# A nanobody against a DUF2007 domain-containing protein

A tryptophan on a β-strand, the only one in the target sequence, was the landmark of this site. Around it lay a valine, a methionine and a tyrosine, and beyond them an acidic loop and a helix bearing a histidine. The target was a DUF2007 domain-containing protein from unclassified Bacteroidota, and the binder was a nanobody (VHH).

Target sequence: MEHNWTKVFTTTNPIEAEIILSMLHEHDIEAVEMNKRDSSYLAFGTVEVYCPAEKAITALHLINNNDLI

Starting nanobody: QVQLVESGGGLVQPGGSLRLSCAASGSISNILLVGWYRQAPGEQRESVASMPRLGYKFYADSVKGRFTISRDNAKNTVALQMNSLKPEDTAVYYCHALLDEDDEPAEYWGQGTQVTVSS

Modelled complex:
Amino acid sequence: MEHNWTKVFTTTNPIEAEIILSMLHEHDIEAVEMNKRDSSYLAFGTVEVYCPAEKAITALHLINNNDLI
Amino acid sequence: QVQLVESGGGLVQPGGSLRLSCAASGSISNILLVGWYRQAPGEQRESVASMPRLGYKFYADSVKGRFTISRDNAKNTVALQMNSLKPEDTAVYYCHALLDEDDEPAEYWGQGTQVTVSS
């Protein structure tokens, strides 16, 4: 039984992360974000989006065909 | 570490209702998502309902309109209201939490509570 959460998107732009998260949610994919921005010295760091491993391929297809970013 | 404890399971007739509760203890400040899974004998564990940090609710198609997930952050509890129960809902129900631990997602599971719906 797979319970792993897999990173499907990384960005330094939190607006992009919010758009991706909302799109995945609209497609009934449980997605969460992890904000790693407090470690950035010259930039604000990254925001990462994770989803269940079983949905990762679908999530990547949706992300790769997304016109919003 | 986080510990999750379920309660509220039991035996109920078809058409009845149960309310499951999950109490979380320990270091819970970085919860990313909470939810409920279930597993019937001989079946894979499946997601029933979940709630990312922002309160968006997800439901399996088989329970939409009948089950409602909610949480009380002040009491660190998550609930699953199960209405119009069917024999097919018979399973062990597990509380689930996803946490940000040292910049990695970490999953925590309760020990489960049995729900039996019998005619």

Nothing was measured at the bench: every structure and outcome here came from structure prediction. A script chose the substitutions and made them in the best design so far, called the parent sequence. Numbering runs sequentially along each chain rather than by an antibody scheme.

## 1. Tyr56 to Arg and Leu98 to His

In the starting nanobody, Tyr56 of CDR2 rested against target His25, and Leu98 of CDR3 against target Trp5 and Val32. With arginine and histidine in their places, the design ranked worse. The model could not place it reliably. A polar imidazole may have suited the hydrophobic patch poorly, though either substitution could have been responsible.

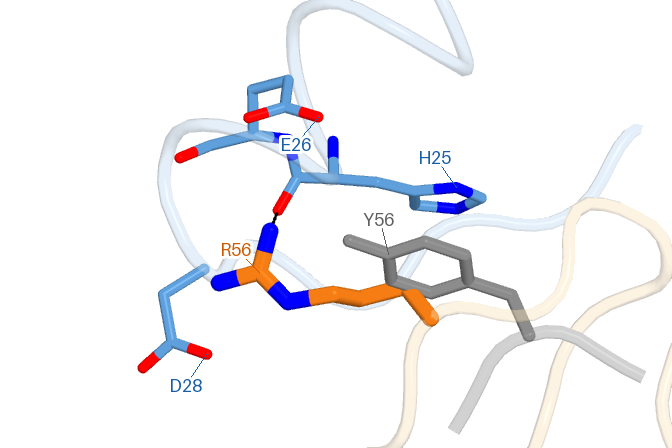
Tyr56 to Arg, with the old side chain in gray, the new one in orange, and target His25, Glu26 and Asp28 in blue. Each close-up shows one of several predicted models, with close polar atoms joined by dashes; the description keeps to bonds found in a majority of the models.

## 2. Leu33 to Met and Tyr59 to Pro

Leu33 of CDR1 also lay on target Trp5 and Val32, while Tyr59 of CDR2 only grazed target Asp28. This design was predicted to bind more weakly, and no dependable complex emerged. Flexible methionine may have packed less neatly, or proline may have distorted the CDR2 backbone.

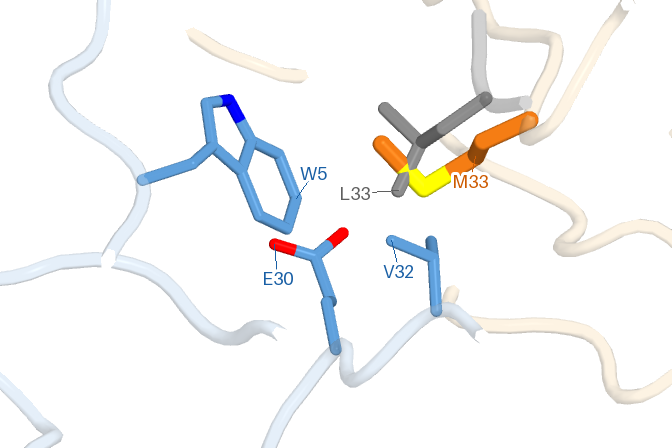
Leu33 to Met beside target Trp5, Glu30 and Val32.

## 3. Pro52 to Trp and Asp100 to Tyr

Pro52 of CDR2 brushed target His25 and Ala31, and Asp100 of CDR3 leaned on target Met34. With two large aromatics here, the design ranked far worse. Its docking was uncertain, perhaps because one or both rings needed more room than the interface offered.

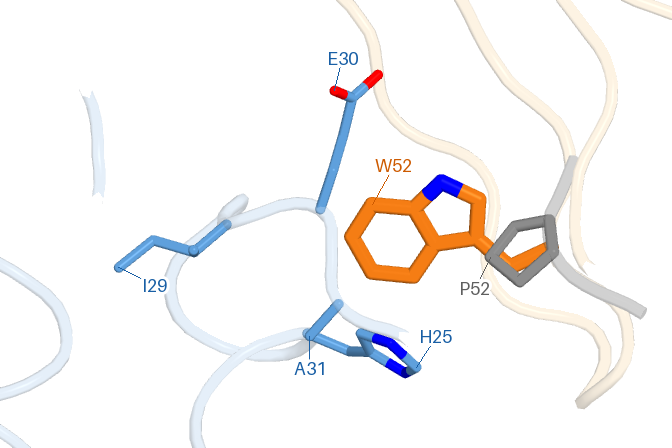
Pro52 to Trp near target His25, Ile29, Glu30 and Ala31.

## 4. Asp100 to Asn and Asp103 to Glu

In CDR3, Asp100 touched target Met34, while Asp103 lay against target Lys36 and shared a backbone hydrogen bond with it. The design ranked about level with the parent sequence, which was retained. Asn100 and Glu103 preserved all these contacts, suggesting that neither the charge at 100 nor the exact side-chain length at 103 was essential.

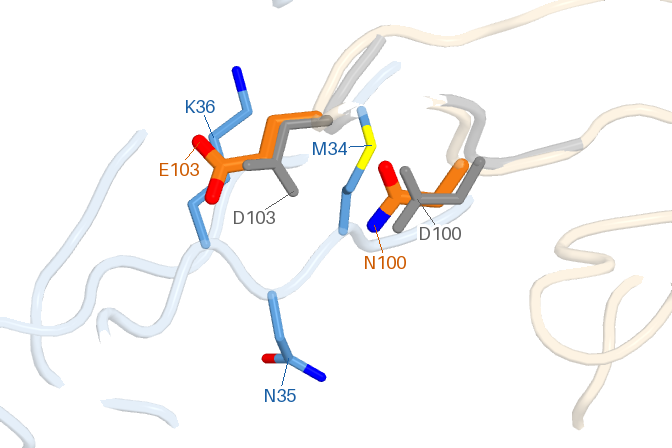
Asp103 to Glu and Asp100 to Asn along target Met34, Asn35 and Lys36.

## 5. Leu32 to Ile and Phe58 to Val

Leu32 of CDR1 covered target Val32 and Met34, and Phe58 of CDR2 spanned target His25, Asp28, Ile29 and Glu30. By the model, this design was far less likely to bind, and it had no convincing placement. Both replacements branch close to the backbone, which may have spoiled the fit, and valine may have been too short to bridge helix and loop.

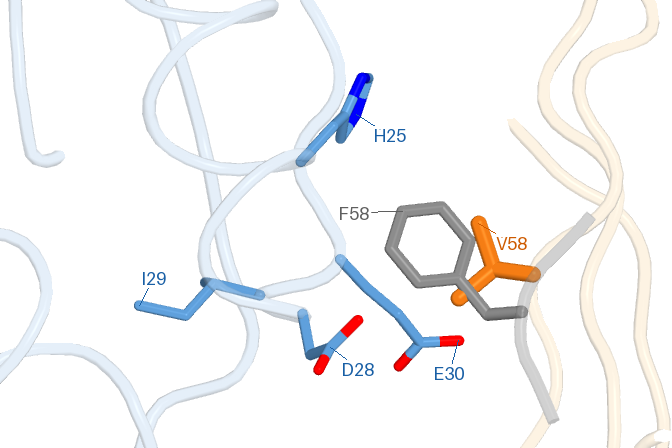
Phe58 to Val facing target His25, Asp28, Ile29 and Glu30.

## 6. Ser50 to Gln and Leu98 to Ser

Ser50 of CDR2 hydrogen-bonded to target Glu30, and Leu98 sat on target Trp5 and Val32. Lengthening the first and shortening the second gave a design that ranked far worse. No trustworthy contacts could be read. Serine probably left the hydrophobic patch poorly covered, and glutamine may have crowded the target's glutamate.

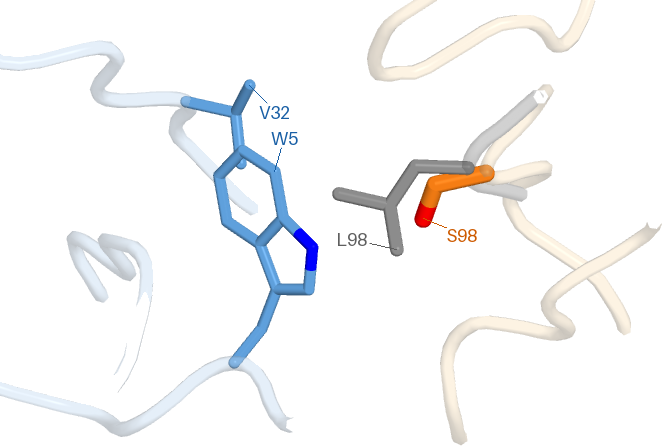
Leu98 to Ser, laid onto the parent's pose, with target Trp5 and Val32.

## 7. Leu98 to Tyr and Asp100 to Glu

Both substitutions enlarged CDR3 residues, Leu98 over target Trp5 and Val32, and Asp100 beside target Met34. Predicted binding was far weaker, with the nanobody's position left unresolved. Tyrosine's bulk and hydroxyl may have been hard to accommodate on a nonpolar surface, although the longer acid could also have contributed.

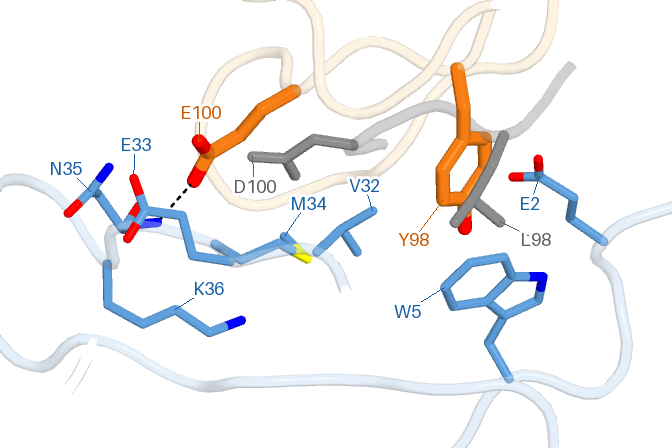
Leu98 to Tyr and Asp100 to Glu, with target residues including Trp5, Val32 and Met34.

## 8. Leu98 to Pro and Glu107 to Gln

Leu98 met target Trp5 and Val32, while Glu107, further along CDR3, touched target His3 and Trp5 and hydrogen-bonded to the latter. The design ranked far worse and yielded no reliable complex. Proline may have bent the base of CDR3, and a neutral amide may have been a poorer hydrogen-bond acceptor than the carboxylate.

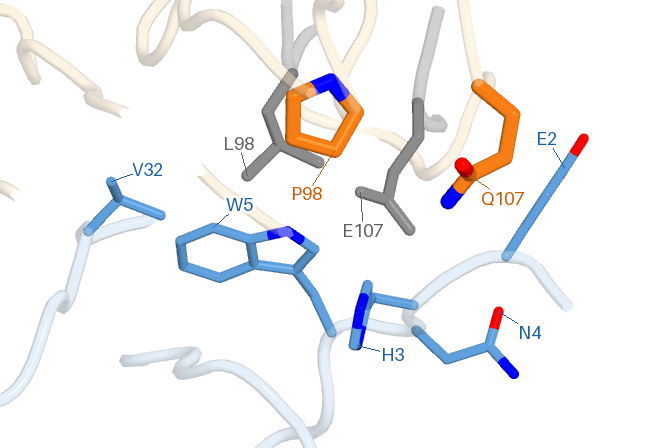
Glu107 to Gln and Leu98 to Pro around target His3, Trp5 and Val32.

## 9. Tyr59 to Thr and Glu104 to Asp

Tyr59 made glancing contact with target Asp28, as did Glu104 of CDR3 with target Met34. Predicted binding was essentially unchanged, and neither substitution was kept. Thr59 had no consistent partner, and Asp104 hydrogen-bonded to target Tyr50, while the binder's Asp103 lost its packing against target Lys36. The gain and losses may have cancelled.

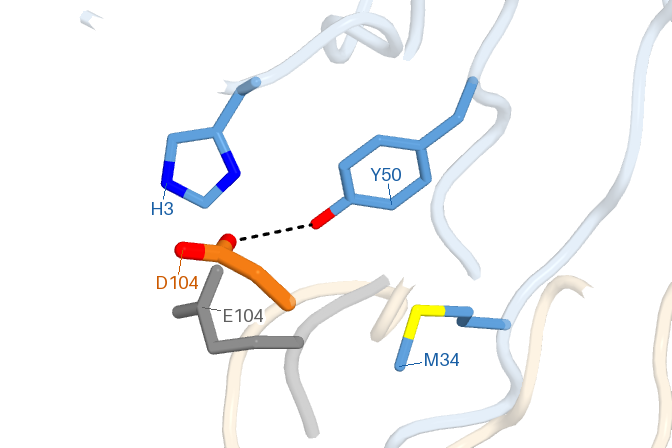
Glu104 to Asp near target His3, Met34 and Tyr50.

## 10. Leu32 to Lys and Leu33 to Phe

Between them, these CDR1 leucines covered target Trp5, Val32 and Met34. The model judged the new design far less likely to bind and could not settle on an orientation. Burying a charge on this greasy surface would be costly, and the phenyl ring may not have fitted the space left by leucine.

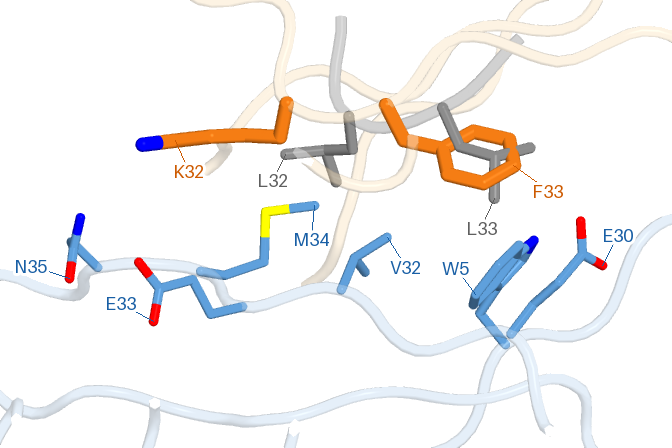
Leu33 to Phe and Leu32 to Lys opposite target Trp5, Val32 and Met34.

## 11. Leu98 to Val and Asp103 to Asn

Leu98 contacted target Trp5 and Val32, and Asp103 lay along target Lys36. With one shortened and the other neutralized, the design ranked far worse. Its geometry was too uncertain to interpret. Valine may have fallen short of the patch, or the negative charge near the lysine, which Glu103 had preserved, may have mattered.

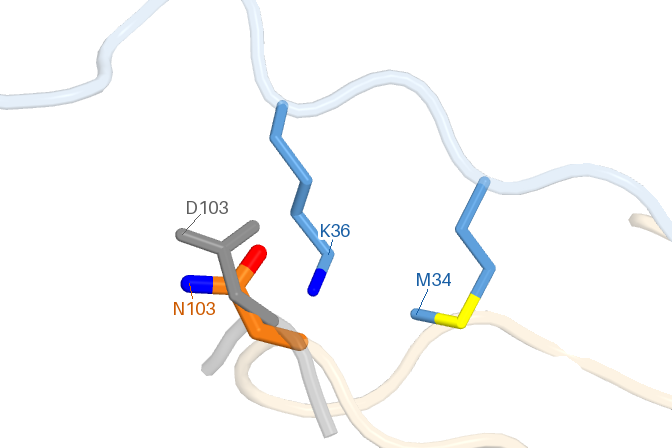
Asp103 to Asn beside target Met34 and Lys36.

## 12. Tyr56 to Leu and Phe58 to His

Both CDR2 aromatics touched target His25, and Phe58 also reached target Asp28, Ile29 and Glu30. The design was predicted to bind more weakly. Leu56 made no lasting contact, and His58 kept only His25 and Asp28. Elsewhere in the binder, Tyr37 gained a hydrogen bond to target Glu30, and Leu33 came off target Trp5. The thinner packing plausibly outweighed the new bond.

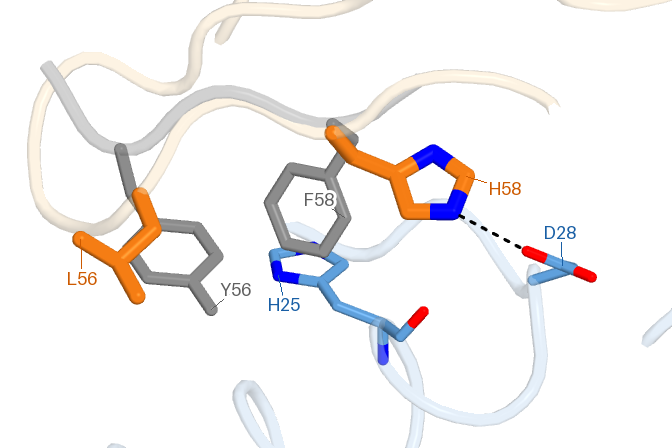
Phe58 to His and Tyr56 to Leu by target His25 and Asp28, with the parent laid onto the new pose.

## 13. Leu33 to Tyr and Pro105 to Tyr

Leu33 lay on target Trp5 and Val32, and Pro105 of CDR3 nestled among target Trp5, Met34 and Tyr50. The double tyrosine design ranked far worse, without a credible docking. Either ring could have overcrowded the tryptophan, and losing proline may also have loosened the loop.

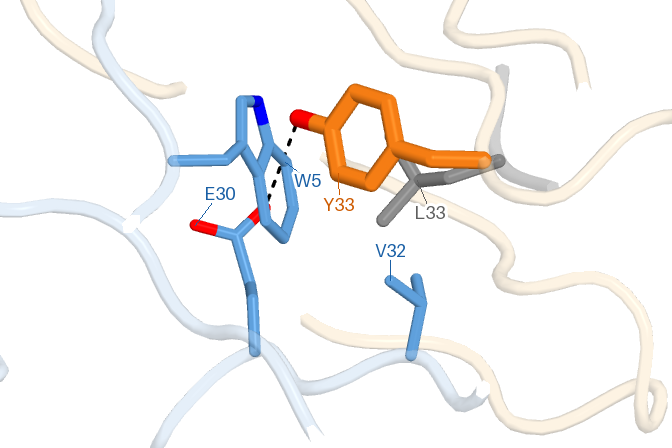
Leu33 to Tyr with target Trp5, Glu30 and Val32.

## 14. Leu32 to Tyr and Tyr56 to Ser

The binder's Leu32 rested on target Val32 and Met34, and its Tyr56 on target His25. This design was less likely to bind, by the model. Tyr32 kept both contacts and added target Glu33, whereas Ser56 scarcely reached the histidine. That pointed to the lost ring at 56, although the two effects were not separated.

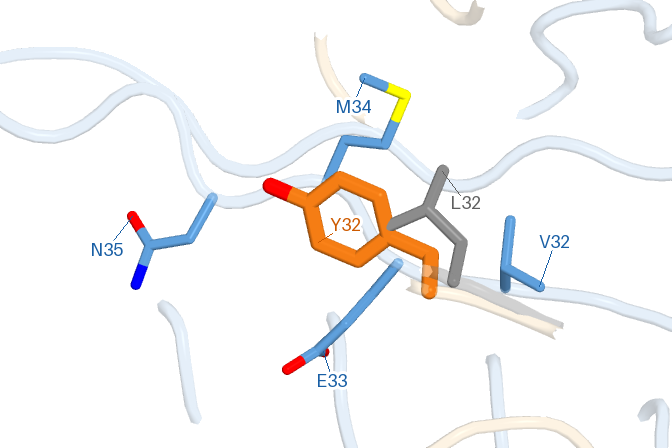
Leu32 to Tyr along target Val32, Glu33, Met34 and Asn35.

## 15. Ser50 to His and Leu98 to Phe

Rings replaced Ser50, the hydrogen-bond partner of target Glu30, and Leu98, which lay on target Trp5 and Val32. The design ranked worse. His50 and Phe98 kept those contacts, and Phe98 added target Tyr50, but the nanobody shifted. Its Tyr37 met target Asn4 and hydrogen-bonded to Trp5, which its His96 also touched. Meanwhile, Leu32 left target Val32 and Phe58 left target Asp28. The extra bulk seemed to force a less favorable seating.

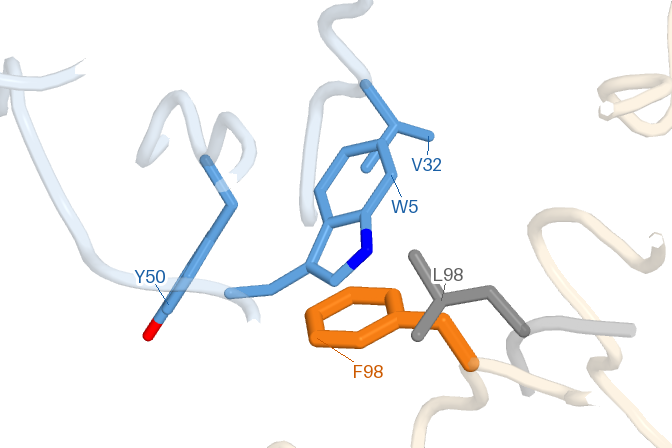
Leu98 to Phe with target Trp5, Val32 and Tyr50.

## 16. Leu33 to Glu and Glu107 to Asp

Leu33 covered target Trp5 and Val32, while Glu107 lay against target His3 and Trp5, hydrogen-bonding to the tryptophan. The design was predicted to bind far more weakly and had no well-defined position. A carboxylate at 33, on hydrophobic ground and near target Glu30, was the likelier cause.

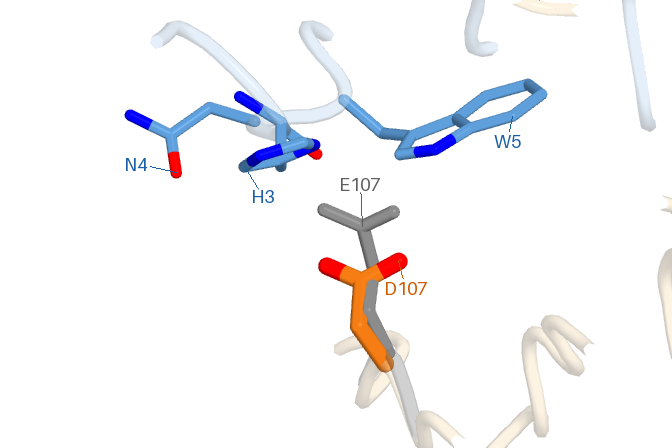
Glu107 to Asp, laid onto the parent's pose, with target His3, Asn4 and Trp5.

## 17. Leu54 to Asn and Phe58 to Leu

In CDR2, Leu54 had no regular contact with the target, whereas Phe58 spanned target His25, Asp28, Ile29 and Glu30. This design ranked better and became the parent sequence. Leu58 retained the ring's partners, and Asn54 grazed target Leu21 and His25. In the framework, Tyr37 gained a hydrogen bond to target Glu30, and Lys64 a salt bridge to target Asp28. Leucine, longer than valine and less polar than histidine, may have filled the site while letting the framework approach, though Asn54 could have shared the credit.

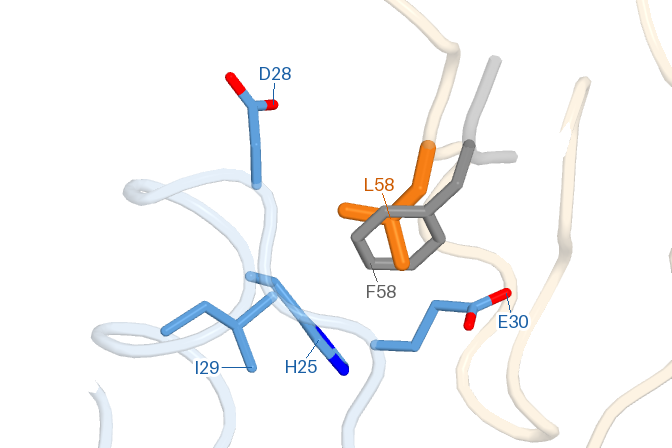
Phe58 to Leu facing target His25, Asp28, Ile29 and Glu30.

## 18. Ser50 to Tyr and Asp103 to Tyr

In the new parent sequence, Ser50 both touched and hydrogen-bonded to target Glu30, and Asp103 kept its packing and backbone bond with target Lys36. The design ranked far worse, and the model found no secure arrangement. Tyrosine may have been too large at 50, while at 103 it removed a charge complementary to the lysine.

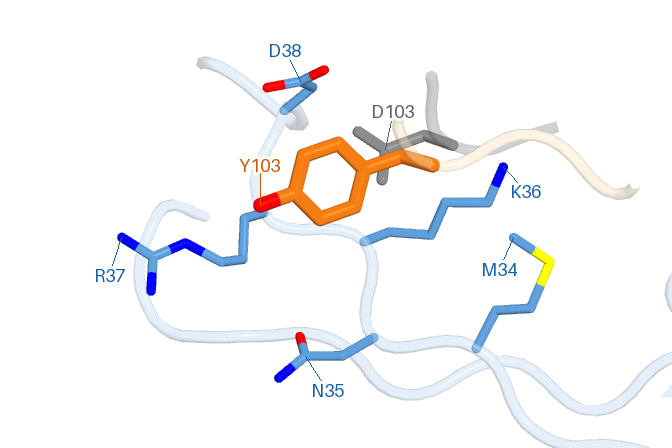
Asp103 to Tyr beside the target stretch from Met34 to Asp38.

## 19. Ile31 to Met and Glu107 to Asp

Ile31 of CDR1 had no stable target partner, and Glu107 touched target His3 and Trp5, with a hydrogen bond to the latter. The design was predicted to bind more tightly, and both substitutions were kept. Met31 likewise found no partner. Asp107 retained the His3 contact and the hydrogen bond but no longer packed against Trp5, and the binder's Tyr37 lost its bond to target Glu30. These contacts did not explain the gain. The tolerance of Asp107 did, however, strengthen the case against Glu33 in design 16.

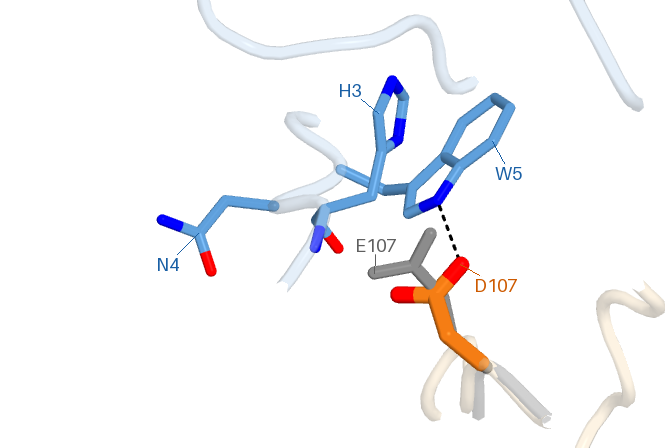
Glu107 to Asp beside target His3, Asn4 and Trp5.

## The final design

Design 19 was the best overall, carrying Ile31 to Met, Leu54 to Asn, Phe58 to Leu and Glu107 to Asp. It ranked far better than the starting nanobody, and its interface was predicted with moderate confidence.

Final sequence: QVQLVESGGGLVQPGGSLRLSCAASGSISNMLLVGWYRQAPGEQRESVASMPRNGYKLYADSVKGRFTISRDNAKNTVALQMNSLKPEDTAVYYCHALLDEDDEPADYWGQGTQVTVSS

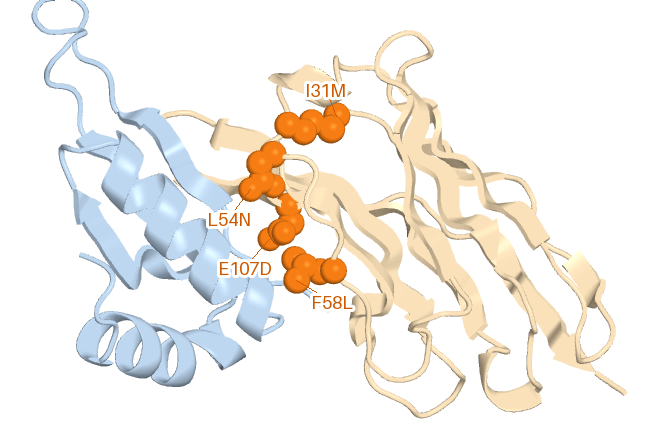
The final complex, with the target in pale blue, the binder in pale orange and the side chains that differ from the start as orange spheres.

## What the target wants from a binder

The predictions favored a closely fitted hydrophobic center, with the binder's Leu32, Leu33, Leu98 and Pro105 covering target Trp5, Val32, Met34 and Tyr50. Every design that altered one of them ranked lower, even with a conservative replacement, although each carried two substitutions.

Toward the target's helix and acidic loop, the model preferred aromatic Tyr56 on His25, medium-sized nonpolar Leu58 across His25, Asp28 and Glu30, and small Ser50 hydrogen-bonded to Glu30. The framework also took part in the final complex: Lys64 paired with target Asp28, Ser47 and Tyr37 hydrogen-bonded to target Glu30 and His3 respectively, and Arg45 touched target Met1. In CDR3, the favored designs kept an acid at 103 beside target Lys36 and another at 107 bonded to target Trp5.

Designs with charge or extra bulk in the hydrophobic center, a larger residue at 50, or a new proline all fared poorly. The predicted gains came from leaving that center intact and making modest changes around it.